# Nanobody design against a YolD-like protein

The site on this YolD-like protein from Secundilactobacillus poses a mixed chemical problem. Exposed aromatic and aliphatic side chains call for nonpolar cover, yet they lie among amides and backbone groups that need hydrogen-bond partners if water is displaced.

Target sequence: MKNMLENAELTAIEAYQNNQVIEVDYQENAVTAKLTGLVNFVSDHDYFYLTRHGKVTQIHFQDVLNIDILHKKWWQLQLQTV

Starting nanobody: QVQLVESGGGLVQAGGSLRLSCAASRRDLNILFTAWFRQAPGKEREFVAKIVIKFGFTTYGDSVKGRFTISRDNAEYLVYLQMDSLKPEDTAVYYCAAQELIRRGKELFVSDYWGQGTQVTVSS

This is the structural model for those sequences.
């Protein structure tokens, strides 16, 4: 059975490869944070970049509490309209 | 200032093919991906295709899967959209877009660029 760390990495890789939006609950210092965004990079076993409205957040897999793939149009969160 | 320029649009009969090109005004950019979108009059912009520059991953909108192919030419820093088996419903202005990763000190952010569009008209 996969643990949360392995599940978070596999989910992030899947979302990166398939251009899918994710929602991540993660530990940031002493608090839980929640962020929705597009995966724009995945490191080997350590972290990923999550991009939302121009901001890039680095999230380490070990800090992930929950991660879900959403079925949203990725460009509505990531690109400014013409 | 960075600008994207689309070319290759025009008038073509249904069943025909067209190849669009997207060129950036600068070549020293760390581009994460390039994508094509389209917009027909009175409709919302529709995602067509995306290519992740570093790894070559591609994704397509459902309405164009199997008919359109996005690719890149590293030697000329160009991104192409090959459109085959064209249908009248593919008639639209096609836009390329690109996202740059920017590092300022220890901070990372992205910047988006859009072209002005090229018209594709598919007659029946």
């Amino acid at each position: 059975m996969k643990n949360m760390l392995e599940n978070a990495e596999l989910t992030a890789i899947e979302a990166y490869q398939n251009n899918q939006v994710i929602e991540v609950d993660y530990q940031e210092n002493a608090v839980t944070a929640k962020l929705t965004g597009l995966v724009n990079f995945v490191s080997d076993h350590d972290y990923f970049y999550l991009t939302r409205h121009g901001k890039v957040t680095q999230i380490h897999f070990q800090d992930v509490l929950n991660i879900d793939i959403l079925h949203k149009k990725w460009w509505q969160l990531q690109l400014q309209t013409v | 200032q960075v600008q994207l320029v689309e070319s290759g649009g025009g008038l073509v009969q249904a069943g025909g093919s067209l190849r669009l090109s997207c060129a950036a005004s600068r070549r020293d950019l760390n581009i994460l991906f390039t994508a094509w979108f389209r917009q027909a009059p009175g409709k919302e912009r529709e995602f067509v295709a995306k290519i992740v520059i570093k790894f070559g991953f591609t994704t397509y909108g459902d309405s164009v899967k199997g008919r359109f192919t996005i690719s890149r030419d590293n030697a000329e820093y160009l991104v192409y959209l090959q459109m085959d088996s064209l249908k009248p419903e593919d008639t639209a202005v096609y836009y390329c877009a690109a996202q740059e990763l920017i590092r300022r000190g220890k901070e990372l952010f992205v910047s988006d660029y859009w072209g002005q569009g090229t018209q594709v008209t598919v007659s029946s």

Numbering is sequential along each chain, rather than by antibody convention, and all mutations are in the binder. The structures and binding effects are computed, and only experiments could confirm them.

Mutant 1. Leu32 to Tyr, Val110 to Phe and Asp112 to Asn are applied to the starting design. Leu32 lies against target Asn40, Val110 against target Thr51 and Gly54, and Asp112 against target Leu79, with a hydrogen bond to the Gln80 backbone. The mutant is expected to be a much weaker binder. No reliable complex emerges; crowding by the added rings is possible, but no single mutation can be blamed.

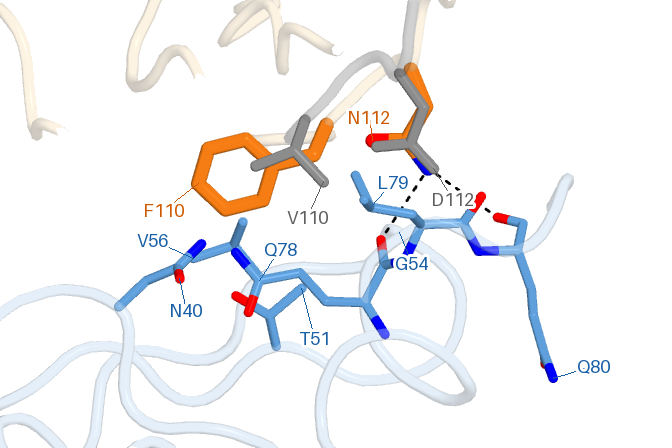
Val110 to Phe and Asp112 to Asn near target Thr51, Gly54 and Leu79, with old side chains gray, new ones orange and target residues blue. Only one of the repeated predictions is pictured each time, with dashes for its possible hydrogen bonds; the text goes by what most predictions agree on, which may be fewer bonds.

Mutant 2. CDR3 receives Gln99 to Asn, Val110 to Ser and Asp112 to Asn. Gln99 hydrogen-bonds to target Asn40 and the Gln78 backbone, while Val110 pairs backbone to backbone with target Gly54. The ranking is essentially unchanged. All three new residues hydrogen-bond to target Gln78, perhaps offsetting lost contacts with Asn40, Thr51 and Gln80.

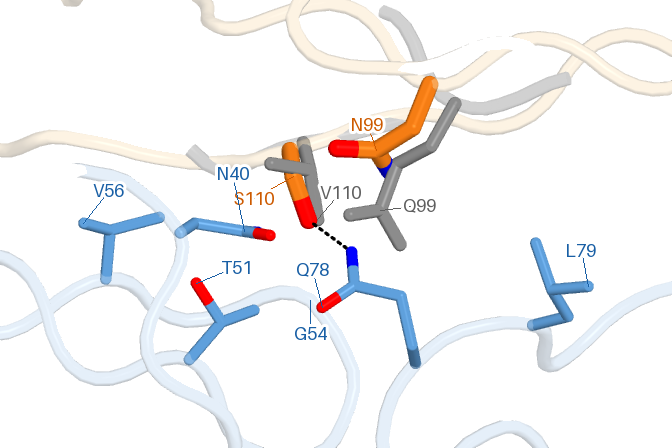
Val110 to Ser and Gln99 to Asn near target Asn40, Gly54 and Gln78.

Mutant 3. Phe33 to Met, Lys50 to Thr and Leu108 to Tyr span all three CDRs. Phe33 covers target Trp74 and Leu79, Lys50 rests on Trp74 and hydrogen-bonds to Asn19, and Leu108 meets Tyr49 and Val56. The combination is computed to be strongly unfavorable. Its binding mode is uncertain, though disturbing two partners of Trp74 is a plausible cause.

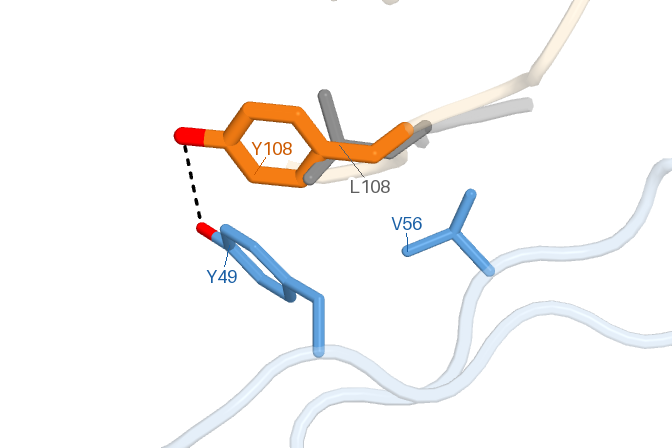
Leu108 to Tyr beside target Tyr49 and Val56.

Mutant 4. Phe109 to Tyr alters a CDR3 ring that only grazes target Gly54 and Val56. Predicted affinity stays about level. Tyrosine makes the same marginal contact, so its hydroxyl probably adds little.

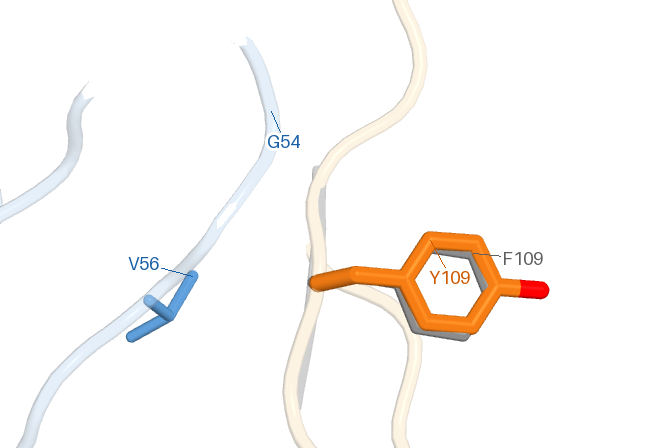
Phe109 to Tyr beside target Gly54 and Val56.

Mutant 5. Asp112 to His replaces the carboxylate next to target Leu79 and Gln80. The effect is computed to be neutral. Histidine lies against target Gln78 and Leu79, but binder positions 112 and 114 both lose their hydrogen bonds to the Gln80 backbone, which may cancel the added packing.

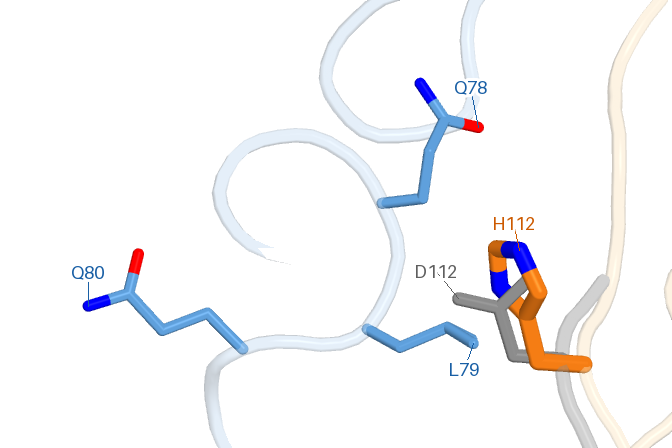
Asp112 to His beside target Gln78, Leu79 and Gln80.

Mutant 6. Phe57 to Gln, Phe109 to Trp and Val110 to Ile come together. Phe57, in CDR2, covers target Tyr16 and Gln17, while the other two sit by target Gly54. This mutant ranks far lower. Without a dependable model of the complex, lost aromatic cover and added CDR3 bulk both remain possible explanations.

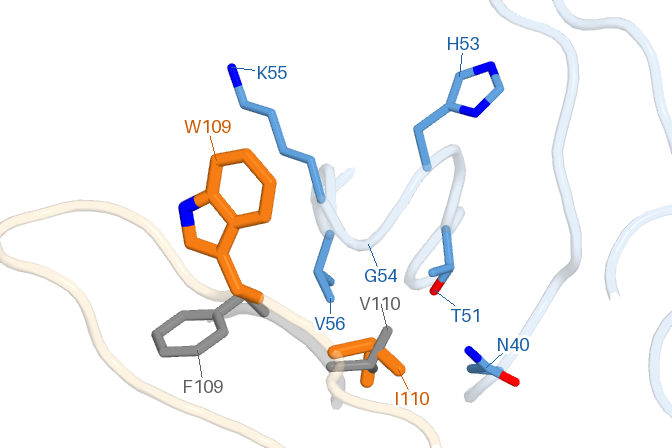
Val110 to Ile and Phe109 to Trp near target Thr51, Gly54 and Val56.

Mutant 7. Val52 to Thr changes a CDR2 residue that just brushes target Tyr16. The mutant ranks about level with the starting design. The similarly shaped threonine keeps that faint contact, apparently too peripheral for polarity to matter.

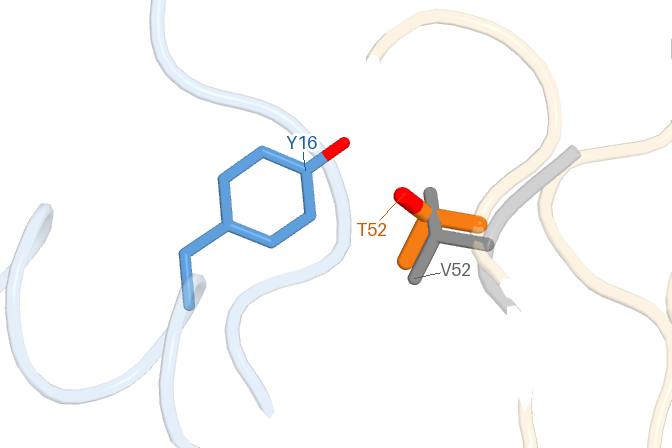
Val52 to Thr beside target Tyr16.

Mutant 8. Val110 to Thr swaps a methyl for a hydroxyl where the binder meets target Thr51 and Gly54. It is expected to enhance affinity, and this becomes the best design so far. The backbone bond to Gly54 survives while side-chain packing recedes. The contacts do not explain the gain, though threonine may suit these polar surroundings while preserving valine's branched shape.

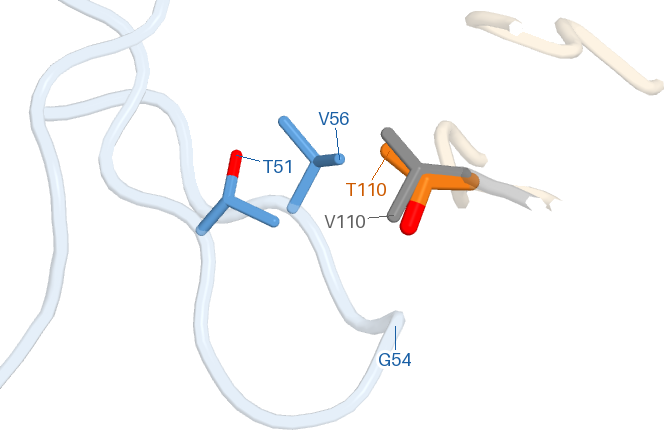
Val110 to Thr near target Thr51, Gly54 and Val56.

Mutant 9. Phe57 to Tyr, Phe109 to Tyr and Asp112 to His are added to mutant 8. The old residues touch target Tyr16 and Gln17, Gly54 and Val56 (lightly), and Leu79 and Gln80, respectively. The modelled interface improves, and all three are carried forward. Both tyrosines keep the earlier contacts, while His112 now lies against Leu79 and Gln80 and retains the bond to the Gln80 backbone. That fit may help, but the credit cannot be divided.

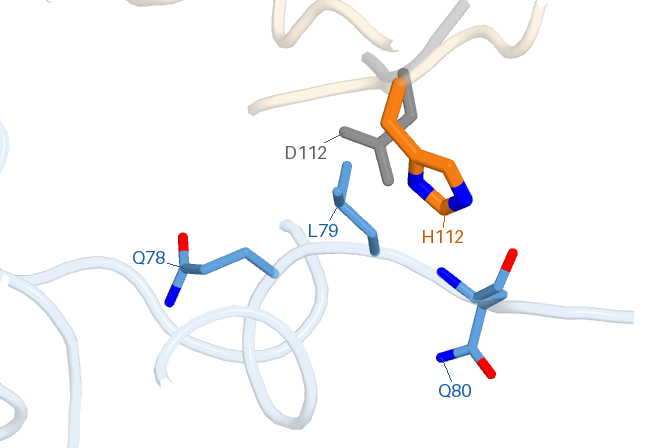
Asp112 to His near target Gln78, Leu79 and Gln80.

Mutant 10. Leu32 to Phe enlarges the CDR1 side chain resting on target Asn40. It is expected to reduce affinity relative to mutant 9. The ring keeps Asn40 and also reaches target Tyr49, so the contacts alone do not account for the decline.

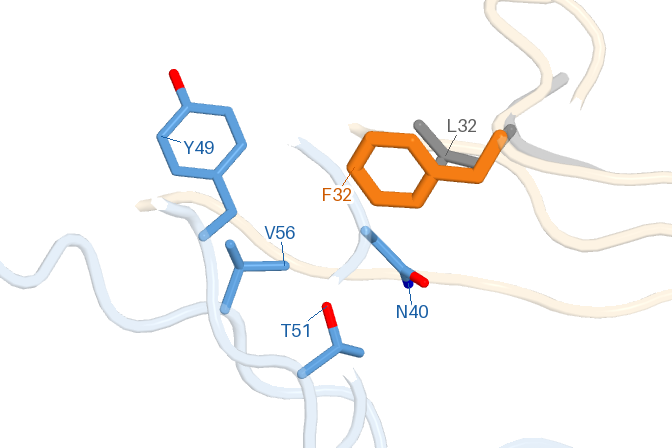
Leu32 to Phe near target Asn40 and Tyr49.

Mutant 11. Tyr109 to Phe, Thr110 to Val and His112 to Asp restore the starting CDR3. Tyr109 skims target Gly54 and Val56, Thr110 bonds to the Gly54 backbone, and His112 meets Leu79 and Gln80. The result ranks lower than mutant 9. Val110 regains target Thr51, but packing on Gln80 is lost, as is binder Gln99's bond to target Gln78. Tyr57 remains, so it seems insufficient to sustain the accumulated gains.

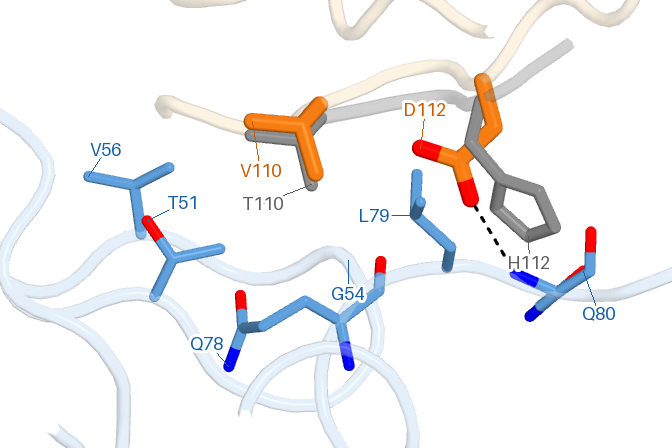
His112 to Asp and Thr110 to Val near target Thr51, Gly54, Leu79 and Gln80.

Mutant 12. Leu29 to Ile, Leu32 to Phe and Val52 to Thr are made on mutant 9. Leu29 has no persistent target contact, Leu32 touches target Asn40, and Val52 now rests on target Tyr16. The mutant is expected to be a stronger binder and becomes the best design so far. Phe32 again reaches target Tyr49, Thr52 keeps Tyr16, and binder Lys54 picks up target Phe41. Since Phe32 alone ranked lower, context evidently matters; Ile29, still away from the target, might adjust CDR1 to accommodate the ring.

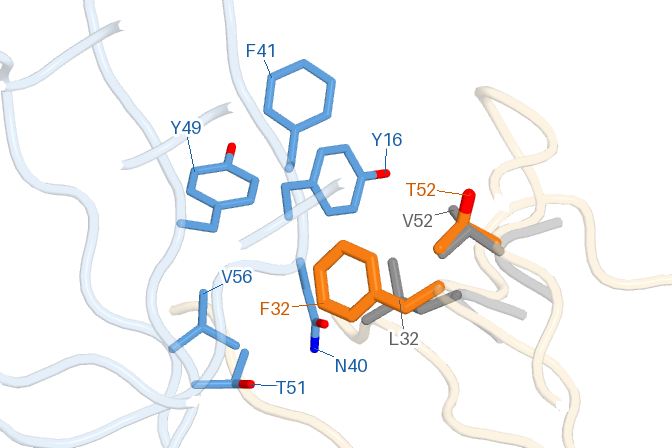
Leu32 to Phe and Val52 to Thr near target Tyr16, Asn40 and Tyr49.

Mutant 13. Lys54 to Tyr and Phe55 to Gly in CDR2 accompany Glu100 to Asp in CDR3. Lys54 leans on target Phe41, Phe55 on Tyr16 and Phe41, and Glu100 has no lasting partner on the target. The modelled interface deteriorates. Tyr54 keeps Phe41 and adds a backbone hydrogen bond to Tyr16, but Gly55 and Asp100 make no stable contact. Removing the ring that joins two target aromatics is the likeliest cost.

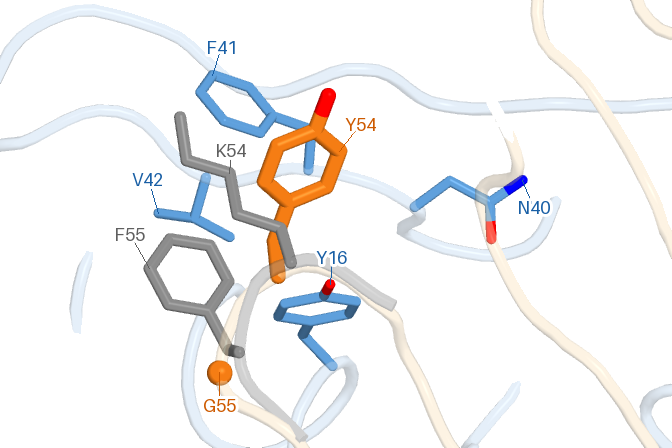
Lys54 to Tyr and Phe55 to Gly near target Tyr16 and Phe41.

Mutant 14. Leu101 to Ala, Leu108 to Ile and Tyr109 to Asn reshape CDR3. Leu108 sits on target Tyr49 and Val56 and pairs with the Val56 backbone, while the other two touch this region lightly. The set is computed to be unfavorable against mutant 12. Ile108 preserves its contacts, Asn109 stays marginal and Ala101 loses touch. The smaller side chains may give the loop less support.

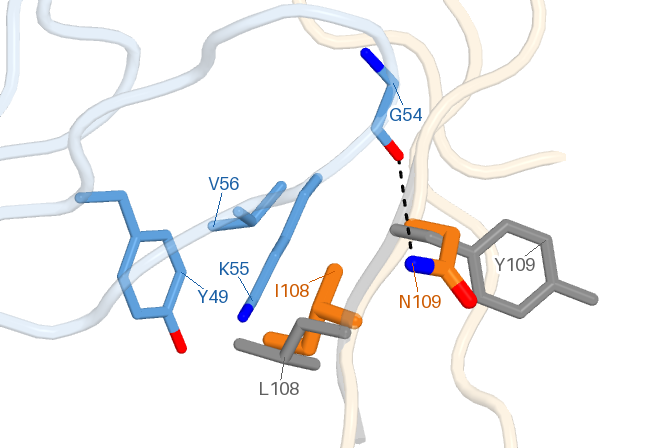
Leu108 to Ile and Tyr109 to Asn near target Tyr49, Gly54 and Val56.

Mutant 15. Arg103 to Gln removes a CDR3 charge in glancing contact with target Tyr49. The mutant is expected to be a weaker binder. Glutamine makes no sustained contact, suggesting that arginine's reach or charge is useful even at the rim.

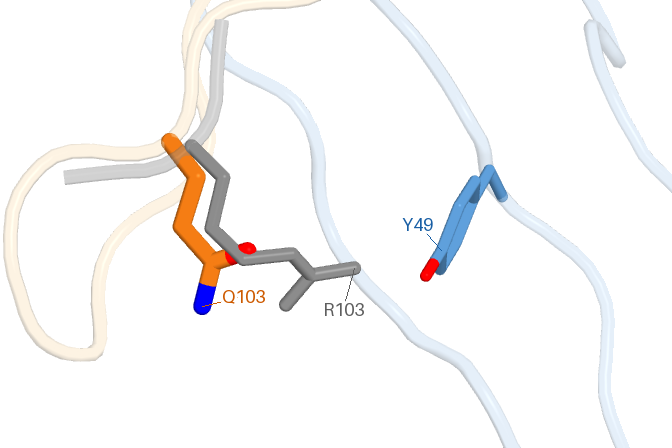
Arg103 to Gln beside target Tyr49.

Mutant 16. Ala35 to Leu enlarges a CDR1 residue lying directly against target Trp74. It is expected to reduce affinity sharply. Leucine scarcely meets Trp74, binder Phe37 loses target Trp74 and Trp75, and binder Phe33 loses target Leu79. The larger side chain probably fills space the tryptophan needs, displacing the surrounding contacts.

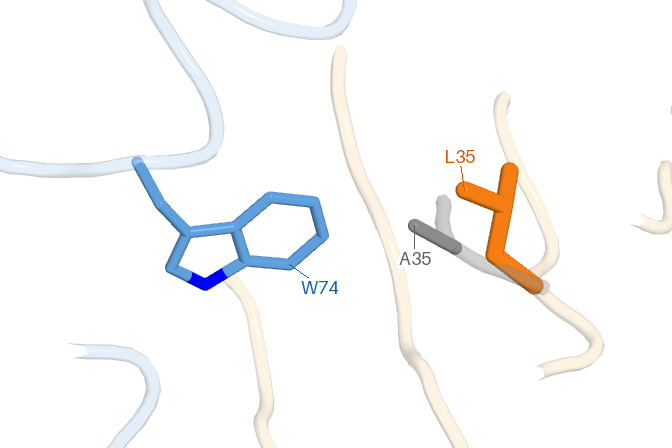
Ala35 to Leu beside target Trp74.

Mutant 12 is the best design overall and ranks far higher than the start, with a confidently predicted interface. It carries Leu29 to Ile, Leu32 to Phe, Val52 to Thr, Phe57 to Tyr, Phe109 to Tyr, Val110 to Thr and Asp112 to His.

Final sequence: QVQLVESGGGLVQAGGSLRLSCAASRRDINIFFTAWFRQAPGKEREFVAKITIKFGYTTYGDSVKGRFTISRDNAEYLVYLQMDSLKPEDTAVYYCAAQELIRRGKELYTSHYWGQGTQVTVSS

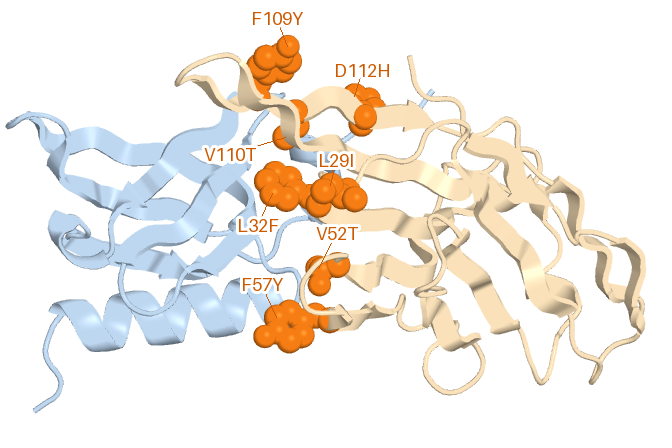
The whole final complex, with the target pale blue, the binder pale orange and side chains that differ from the start as orange spheres.

The predictions favor an aromatic cradle for target Trp74, Trp75 and Leu79, formed by binder Phe33, Phe37, Phe47 and Trp114, with a small alanine at 35. In CDR2, they favor rings at 55 and 57 over target Tyr16, with Lys50 and Thr59 hydrogen-bonding to target Asn19. In CDR3, the preferred design places Leu108 on target Tyr49 and Val56, Thr110 at the Gly54 backbone, Gln99 between Asn40 and Gln78, and His112 against Leu79 and Gln80, while keeping Arg103. Binder Phe32 is favored only in company, here with Ile29 and Thr52. The computed results argue most directly against bulk at 35 and glutamine at 103. Less certainly, because other mutations came with them, they discourage removing the rings at 33, 55 or 57, or placing larger hydrophobic residues at 110.